# A nanobody against the helix and strand of a DUF2493 protein

The surface we are looking at is formed by a helix, a neighbouring strand and the short loop that joins them. It belongs to a DUF2493 domain-containing protein from Coprobacillaceae, and our binder, a nanobody, covers it with CDR2 and CDR3.

Here is the target: MAKVVIAGPRNFTNKEFIFSKLLELEILYHDGKDWTEIVEGGAKGVDTIAKQYAEEFSYPLKEFPADWDKYGKSAGPLRNQQMAEYSDVLIAFYNGSRGTSNIIKQAMQHGLTIHIIPIQ

And here is the starting nanobody: QVQLQQSGGGLVQAGGSLRLSCAASGRISDNSIFGWFRQAPGKEREFVGGILLGYDITTYADSVRGRFTISRDDAKATVYLQMNSLKPEDTAVYYCATVRQGVRFTDFEEYAIWGQGTQVTVSS

Backbone model:
Amino acid sequence: MAKVVIAGPRNFTNKEFIFSKLLELEILYHDGKDWTEIVEGGAKGVDTIAKQYAEEFSYPLKEFPADWDKYGKSAGPLRNQQMAEYSDVLIAFYNGSRGTSNIIKQAMQHGLTIHIIPIQ
Amino acid sequence: QVQLQQSGGGLVQAGGSLRLSCAASGRISDNSIFGWFRQAPGKEREFVGGILLGYDITTYADSVRGRFTISRDDAKATVYLQMNSLKPEDTAVYYCATVRQGVRFTDFEEYAIWGQGTQVTVSS
Repeated sequence: MAKVVIAGPRNFTNKEFIFSKLLELEILYHDGKDWTEIVEGGAKGVDTIAKQYAEEFSYPLKEFPADWDKYGKSAGPLRNQQMAEYSDVLIAFYNGSRGTSNIIKQAMQHGLTIHIIPIQ
Repeated sequence: QVQLQQSGGGLVQAGGSLRLSCAASGRISDNSIFGWFRQAPGKEREFVGGILLGYDITTYADSVRGRFTISRDDAKATVYLQMNSLKPEDTAVYYCATVRQGVRFTDFEEYAIWGQGTQVTVSS
């Protein structure tokens, strides 16, 4: 049973690619039966498509939005730390962006299972 | 199959530095993680730090953060652990290991490919 963070850049919007990779990874988790919750950070791009995936495939969703007004530049990393502390698995669509690098680093520090899917 | 050969280590006074090396006998996939672990007498192996190859993302245990740095030389298929500001409690056998992604990389039980170990002794 696993809470799954799905993360990636704000400017990657290829829904068909993201969905295909998520479906592929579900095979490793008893065809998705082990996924108890999809977790995302409330940003544009991959986070929004992760929310769409949860809706279309009927997964519970937990969103951790960043509070930019309260925490400024620290909001993203603080939100990413919360997701890593809450969750069991990270699926990251990754092209080297700083935000996605941060959640990967947080997931490594918190001992999450990590799947990196390279994108351009 | 890939083998990991360690070198470096030894005796150093507190406050000193050492660099450990972990050389792979062949190419390691860019979606692999190299982990550094250590084991003091009578204790379990504990995670020290790791690097996600291909992306050079590193992380460290709290006890060594800011003092230890992981780097690599892709041409030599070698990963390094630079240990600065060494303390007596850093005394242990240090191991490198590698695993493909998709596991909990801080769990030593997930690793199948291990180096032979290198003694580091820090005297007061």

All the structures and binding outcomes here are computed, and none is measured. Numbering is sequential along each chain, with no antibody scheme.

At the start, CDR2 supplies a largely hydrophobic patch. Its Ile57 nestles among target Tyr94, Ile104, Lys105 and Met108. Binder Tyr55 meets target Tyr94 and Ile116, binder Leu52 spans target Met108 and Ile116, and binder Thr59 rests on that same methionine. The backbone of binder Thr58 hydrogen-bonds to target Lys105.

CDR3 follows the strand and loop. Its Gln101, Gly102 and Arg104 hydrogen-bond to the target backbone at Ile116, Ile114 and Gly111, respectively, while its Phe105 lies against target Met108 and Ile114. Each variant mutates the nanobody, building on the best design so far, and is compared with that design.

## CDR3 along the strand and loop

We begin with Val103→Thr, and predicted binding is essentially unchanged. Both side chains only graze target Leu112, Thr113 and Ile114, so a hydroxyl on the same branched shape seems to matter little. Valine stays.

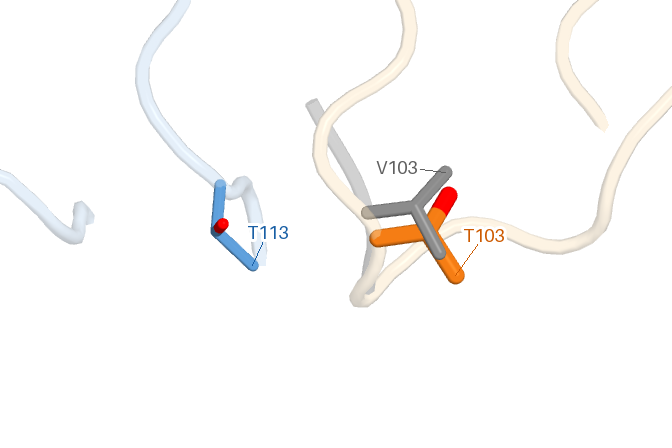
Val103→Thr beside target Thr113, with the old side chain in gray, the new one in orange and the target in blue. Each close-up shows one of several predicted models, with close polar atoms joined by dashes; only those that persist from model to model count as bonds in the text.

Next is Gly102→Pro, which ranks far lower. Glycine makes a backbone hydrogen bond with target Ile114, whereas the proline variant cannot be placed reliably on the target. Proline restricts the backbone and lacks an amide hydrogen, and either could upset pairing with a strand.

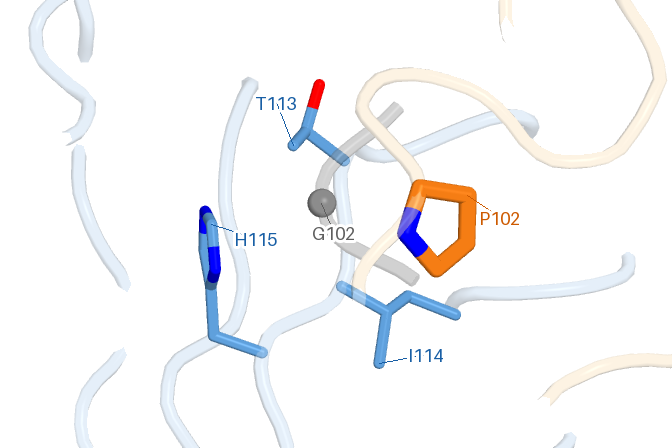
Gly102→Pro with target Thr113, Ile114 and His115.

With Thr106→Asn, predicted binding is improved. Threonine brushes target Met108 and Gly111, and asparagine brushes only Gly111. Elsewhere, binder Val103 gains a backbone hydrogen bond with target Ile114, while binder Gln101 loses contact with target His115. The benefit may therefore be indirect, through better pairing of CDR3 with the strand. We carry Asn106 forward.

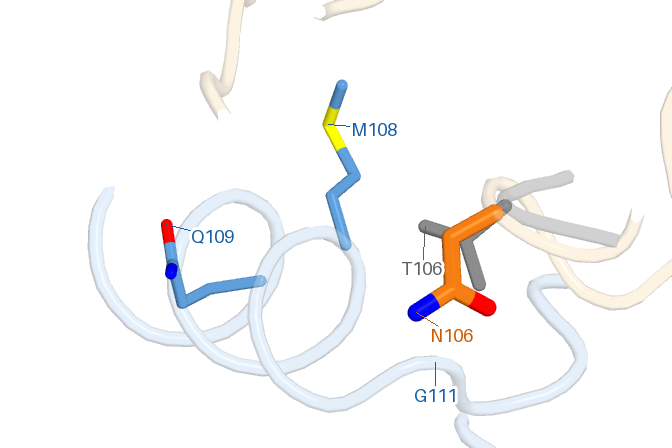
Thr106→Asn near target Met108, Gln109 and Gly111.

Gly102→Asn gives a much poorer predicted binder. Where glycine bonds to target Ile114, we again have no dependable model of the complex. Since two quite different replacements fare alike, this position probably needs glycine's small size or flexibility.

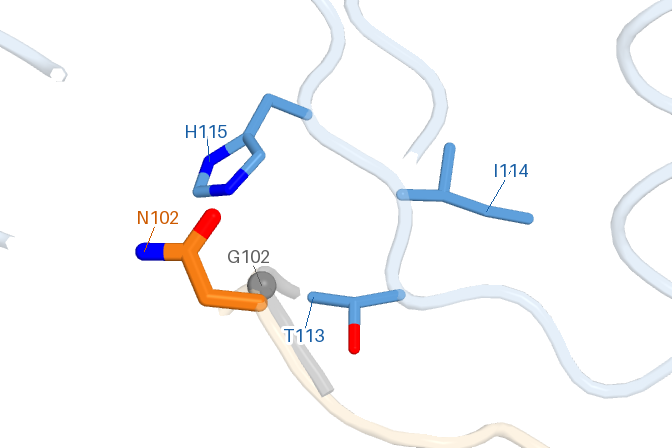
Gly102→Asn alongside target Thr113, Ile114 and His115.

Now take Asn106→Tyr: predicted binding is greatly reduced. Asparagine lightly touches target Gly111, and with tyrosine the nanobody's placement becomes uncertain. The large ring may not fit beside the loop, though there are no contacts to confirm that.

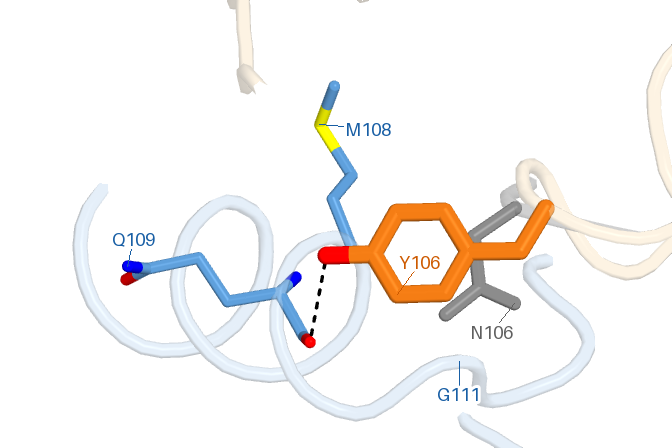
Asn106→Tyr with target Met108, Gln109 and Gly111.

Ser32→Tyr + Asn106→His ranks higher. Histidine settles against target Gly111, which asparagine only skims, while binder position 32, in CDR1, makes no consistent contact before or after. A ring smaller than tyrosine's may lie well against the glycine backbone, but we cannot divide the credit between the mutations. Both are carried forward.

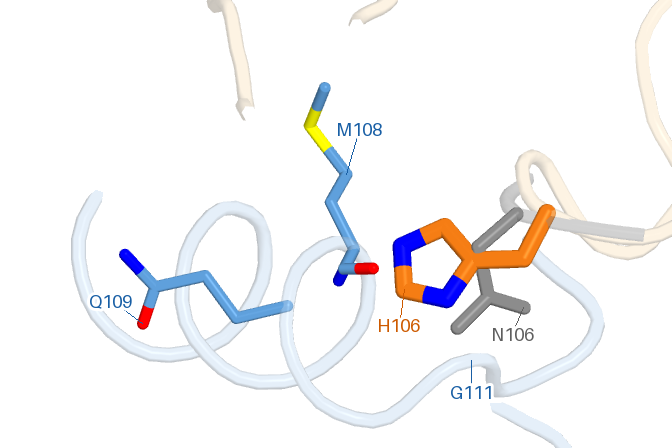
Asn106→His next to target Met108, Gln109 and Gly111.

After Val103→Glu, predicted binding is much weaker. The backbone hydrogen bond with target Ile114 disappears, and glutamate scarcely reaches target Thr113. Binder Arg104 also loses its close contact with target Gly111, although binder Leu52 gains one with target Met108. Valine and threonine both branch near the backbone and favor an extended chain, which may be what this position needs.

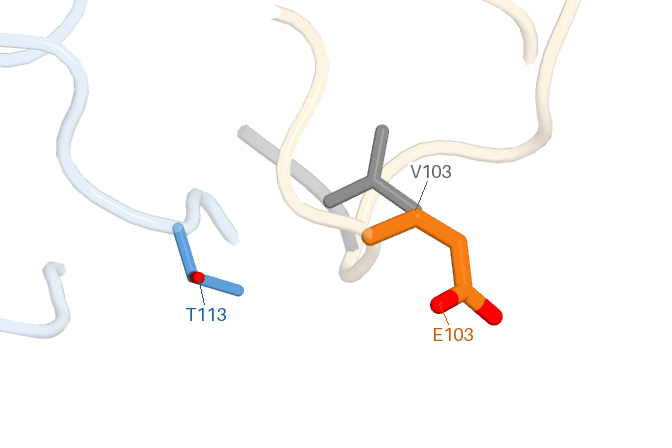
Val103→Glu beside target Thr113.

Arg104→Tyr ranks far lower. Arginine lies across target Gly111 and Thr113, and tyrosine keeps only Gly111. Binder Phe105 comes away from target Ile114, while binder Leu52 picks up target Met108. A rigid ring seems less able to follow this loop than a long, flexible side chain.

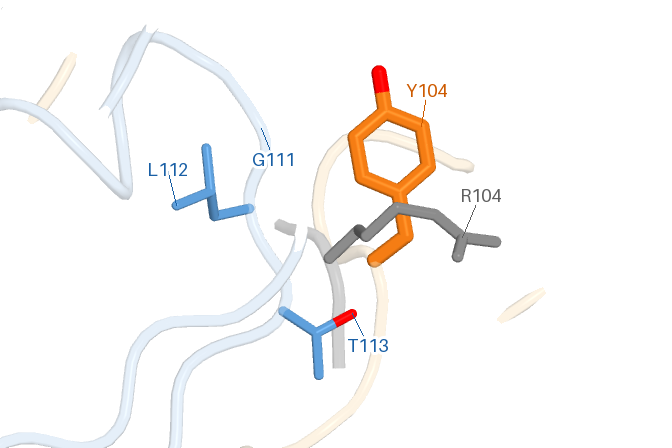
Arg104→Tyr with target Gly111, Leu112 and Thr113.

At the same position, Arg104→Glu reduces predicted binding. Arginine's close fit gives way to glancing contacts with target Gly111, Leu112 and Thr113, and binder Leu52 again gains target Met108. Reversing the charge costs less than introducing tyrosine, which suggests that reach and shape matter here, beyond charge alone.

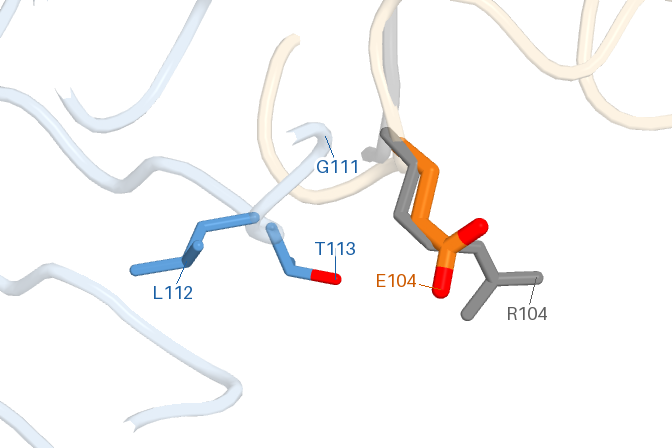
Arg104→Glu near target Gly111, Leu112 and Thr113.

Gln101→Thr makes a far poorer predicted binder. Glutamine both rests on target Ile116 and hydrogen-bonds to its backbone, whereas the variant has no well-defined bound position. Threonine is plausibly too short to make that bond.

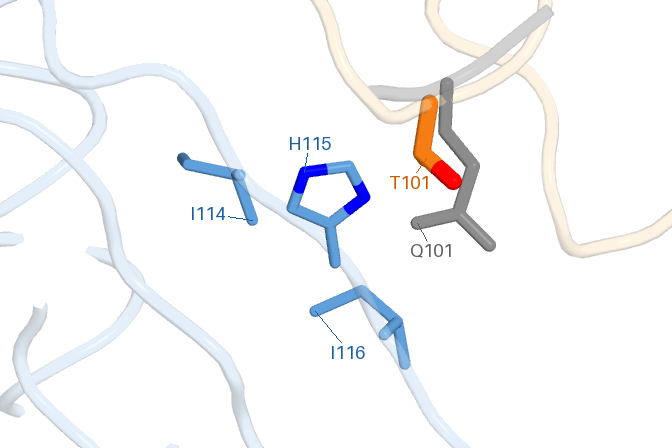
Gln101→Thr with target Ile114, His115 and Ile116.

## CDR2 and the helix

Moving to Thr59→Tyr, we find weaker predicted binding. Tyrosine keeps threonine's contact with target Met108 and adds target Gln109, but the backbone of binder Thr58 loses its hydrogen bond to target Lys105. The larger ring may nudge CDR2 out of place, so touching more of the target need not help.

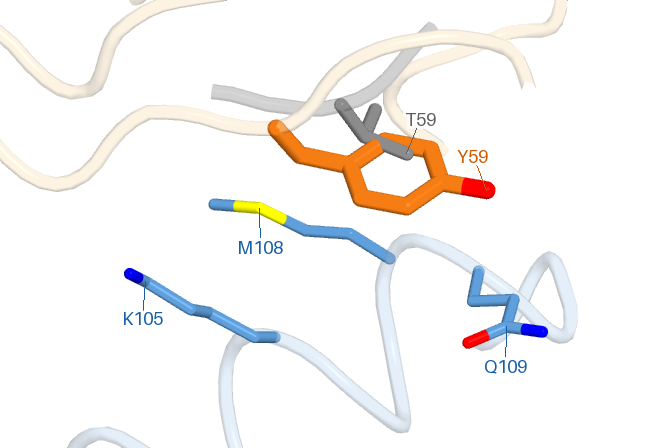
Thr59→Tyr beside target Lys105, Met108 and Gln109.

With Gly50→Lys, predicted binding is sharply reduced. Glycine sits just within reach of target Met108, and the lysine variant yields no trustworthy arrangement. There may be too little room for a long, charged side chain next to this hydrophobic patch.

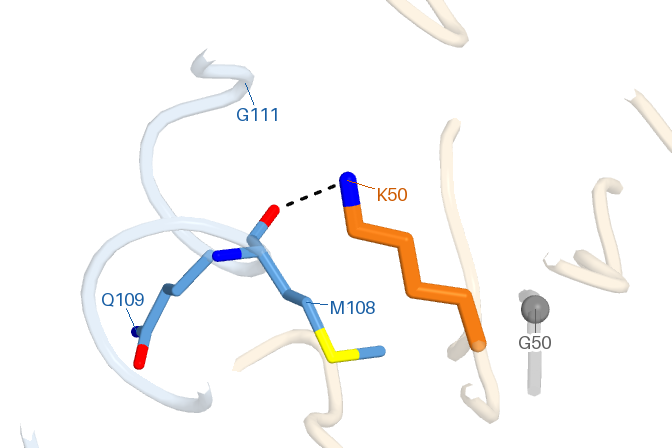
Gly50→Lys with target Met108, Gln109 and Gly111.

## Across the helix and strand

Ile57→Val + Gln101→Tyr ranks much lower. Isoleucine fits among target Tyr94, Ile104, Lys105 and Met108, and glutamine bonds to target Ile116. With both replaced, the complex cannot be modelled with confidence. Trimming the hydrophobic side chain, losing the amide, or both could be responsible.

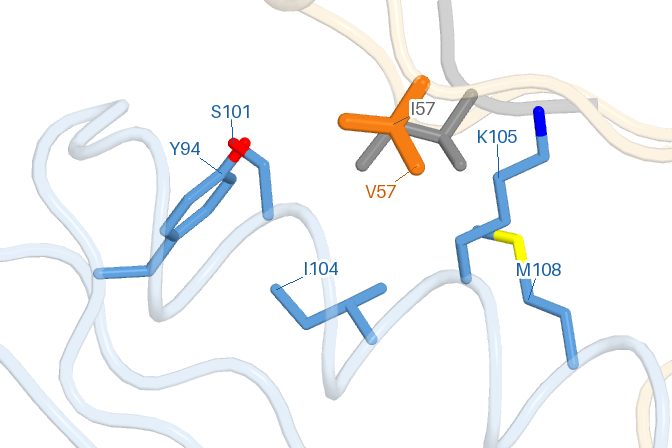
Ile57→Val among target Tyr94, Ser101, Ile104, Lys105 and Met108.

For Leu52→Ala + Ile57→Val, predicted binding is far weaker. Alanine hardly reaches target Ile116, on which leucine rests. Valine keeps target Tyr94 and Ile104 but gives up Lys105 and Met108. Together, the smaller side chains probably leave the hydrophobic interface underfilled.

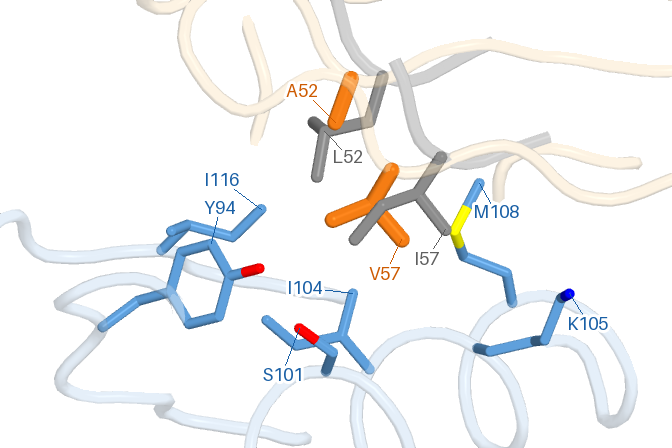
Leu52→Ala + Ile57→Val with target Tyr94, Ile104, Lys105, Met108 and Ile116.

Leu52→Arg + Val103→Gln is a much poorer predicted binder. Beforehand, leucine contacts target Ile116 and valine pairs with the backbone of target Ile114; afterwards, no reliable placement emerges. A charge in the hydrophobic patch and lost branching along the strand are both possible causes.

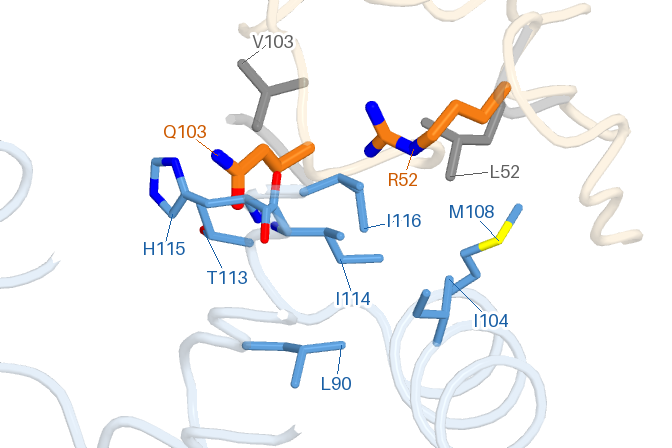
Leu52→Arg + Val103→Gln, laid onto the earlier design's pose, with target Met108, Thr113, Ile114 and Ile116.

Val103→Gln + Arg104→Thr greatly reduces predicted binding. Glutamine loses the backbone bond with target Ile114. Threonine hydrogen-bonds to the backbone of target Gly111 but lacks arginine's snug fit against Gly111 and Thr113.

The changes spread, too. Binder Ile33, Phe47 and Thr59 gain contacts with target Ile114, Gln109 and Lys105, respectively, while binder Ile57 and Phe105 leave target Met108 and binder Thr58 loses its bond to target Lys105. The pair seems to shift the whole nanobody into a less favorable position.

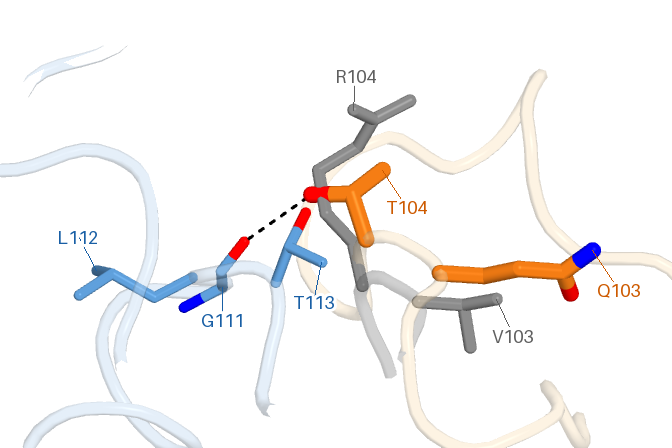
Val103→Gln + Arg104→Thr beside target Gly111, Leu112 and Thr113.

With Phe105→Val, predicted binding is stronger. Valine keeps the contact with target Met108 and drops the one with target Ile114, while binder Leu52 trades target Ile116 for Met108. A compact side chain may let the loops settle around the methionine, although the contacts alone do not explain the gain. We keep Val105.

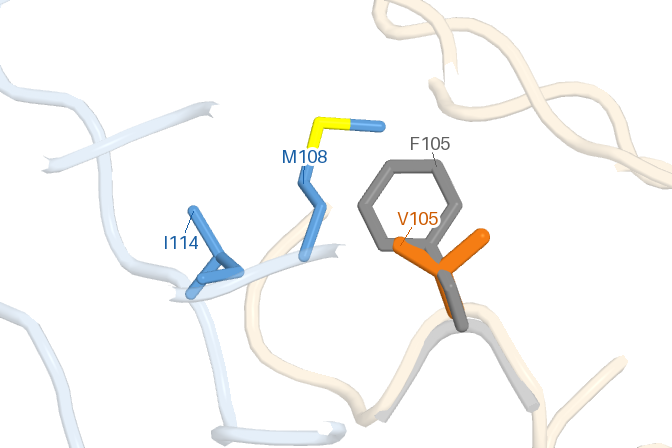
Phe105→Val with target Met108 and Ile114.

Gly50→Arg + Leu52→Tyr ranks far lower. Glycine grazes target Met108 and leucine sits against it, but how the variant would dock is unresolved. Both mutations add bulk near that methionine, so crowding is a reasonable guess.

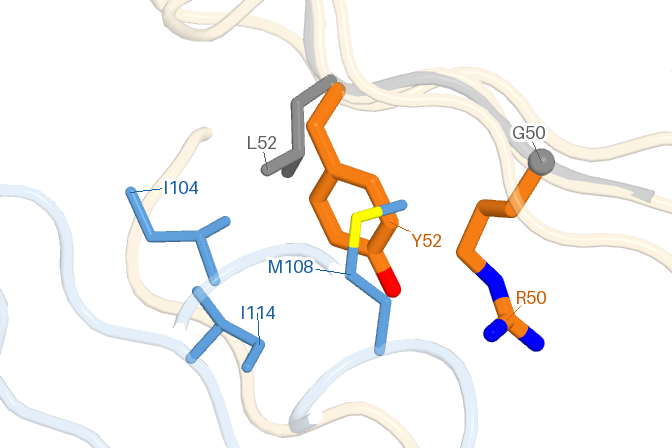
Gly50→Arg + Leu52→Tyr, laid onto the earlier design's pose, with target Ile104, Met108 and Ile114.

## The whole interface

The best design overall carries Ser32→Tyr + Phe105→Val + Thr106→His. It ranks far higher than the starting nanobody, and its interface is predicted with confidence.

Here is its sequence: QVQLQQSGGGLVQAGGSLRLSCAASGRISDNYIFGWFRQAPGKEREFVGGILLGYDITTYADSVRGRFTISRDDAKATVYLQMNSLKPEDTAVYYCATVRQGVRVHDFEEYAIWGQGTQVTVSS

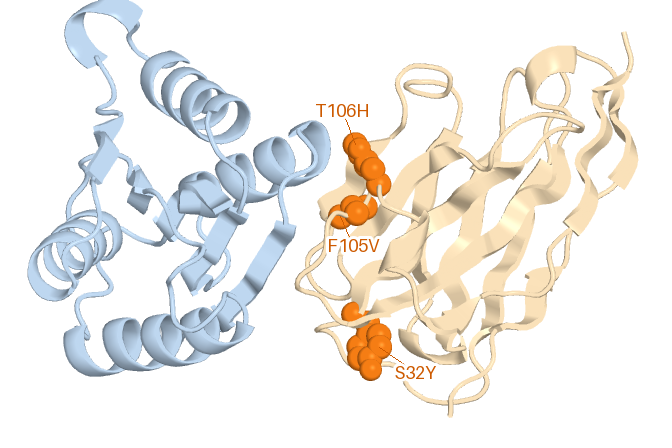
The whole final complex, with the target in pale blue, the binder in pale orange and the side chains that differ from the start as orange spheres.

So what does this target want? Along its strand, the predictions favor hydrogen bonds to the backbone. On the binder, that means glutamine at 101 to reach target Ile116, then glycine at 102 and a small branched residue at 103 to pair with target Ile114. At the target's loop, they favor a long, flexible arginine at binder position 104 and a medium-sized polar residue at 106: asparagine, or histidine as tested together with binder Tyr32.

Around the helix, they favor a closely fitted hydrophobic patch. Binder Leu52, Ile57, Thr59 and a compact Val105 surround target Met108, binder Tyr55 covers target Tyr94 and Ile116, and binder Thr58 keeps its backbone bond to target Lys105.

The predictions argue against replacing the binder's glycines at 50 and 102, shortening 52 and 57 together, putting glutamate at 103 or 104, or putting tyrosine at 59, 104 or 106. They favor side chains that fit around the target's methionine while leaving the backbone hydrogen bonds intact.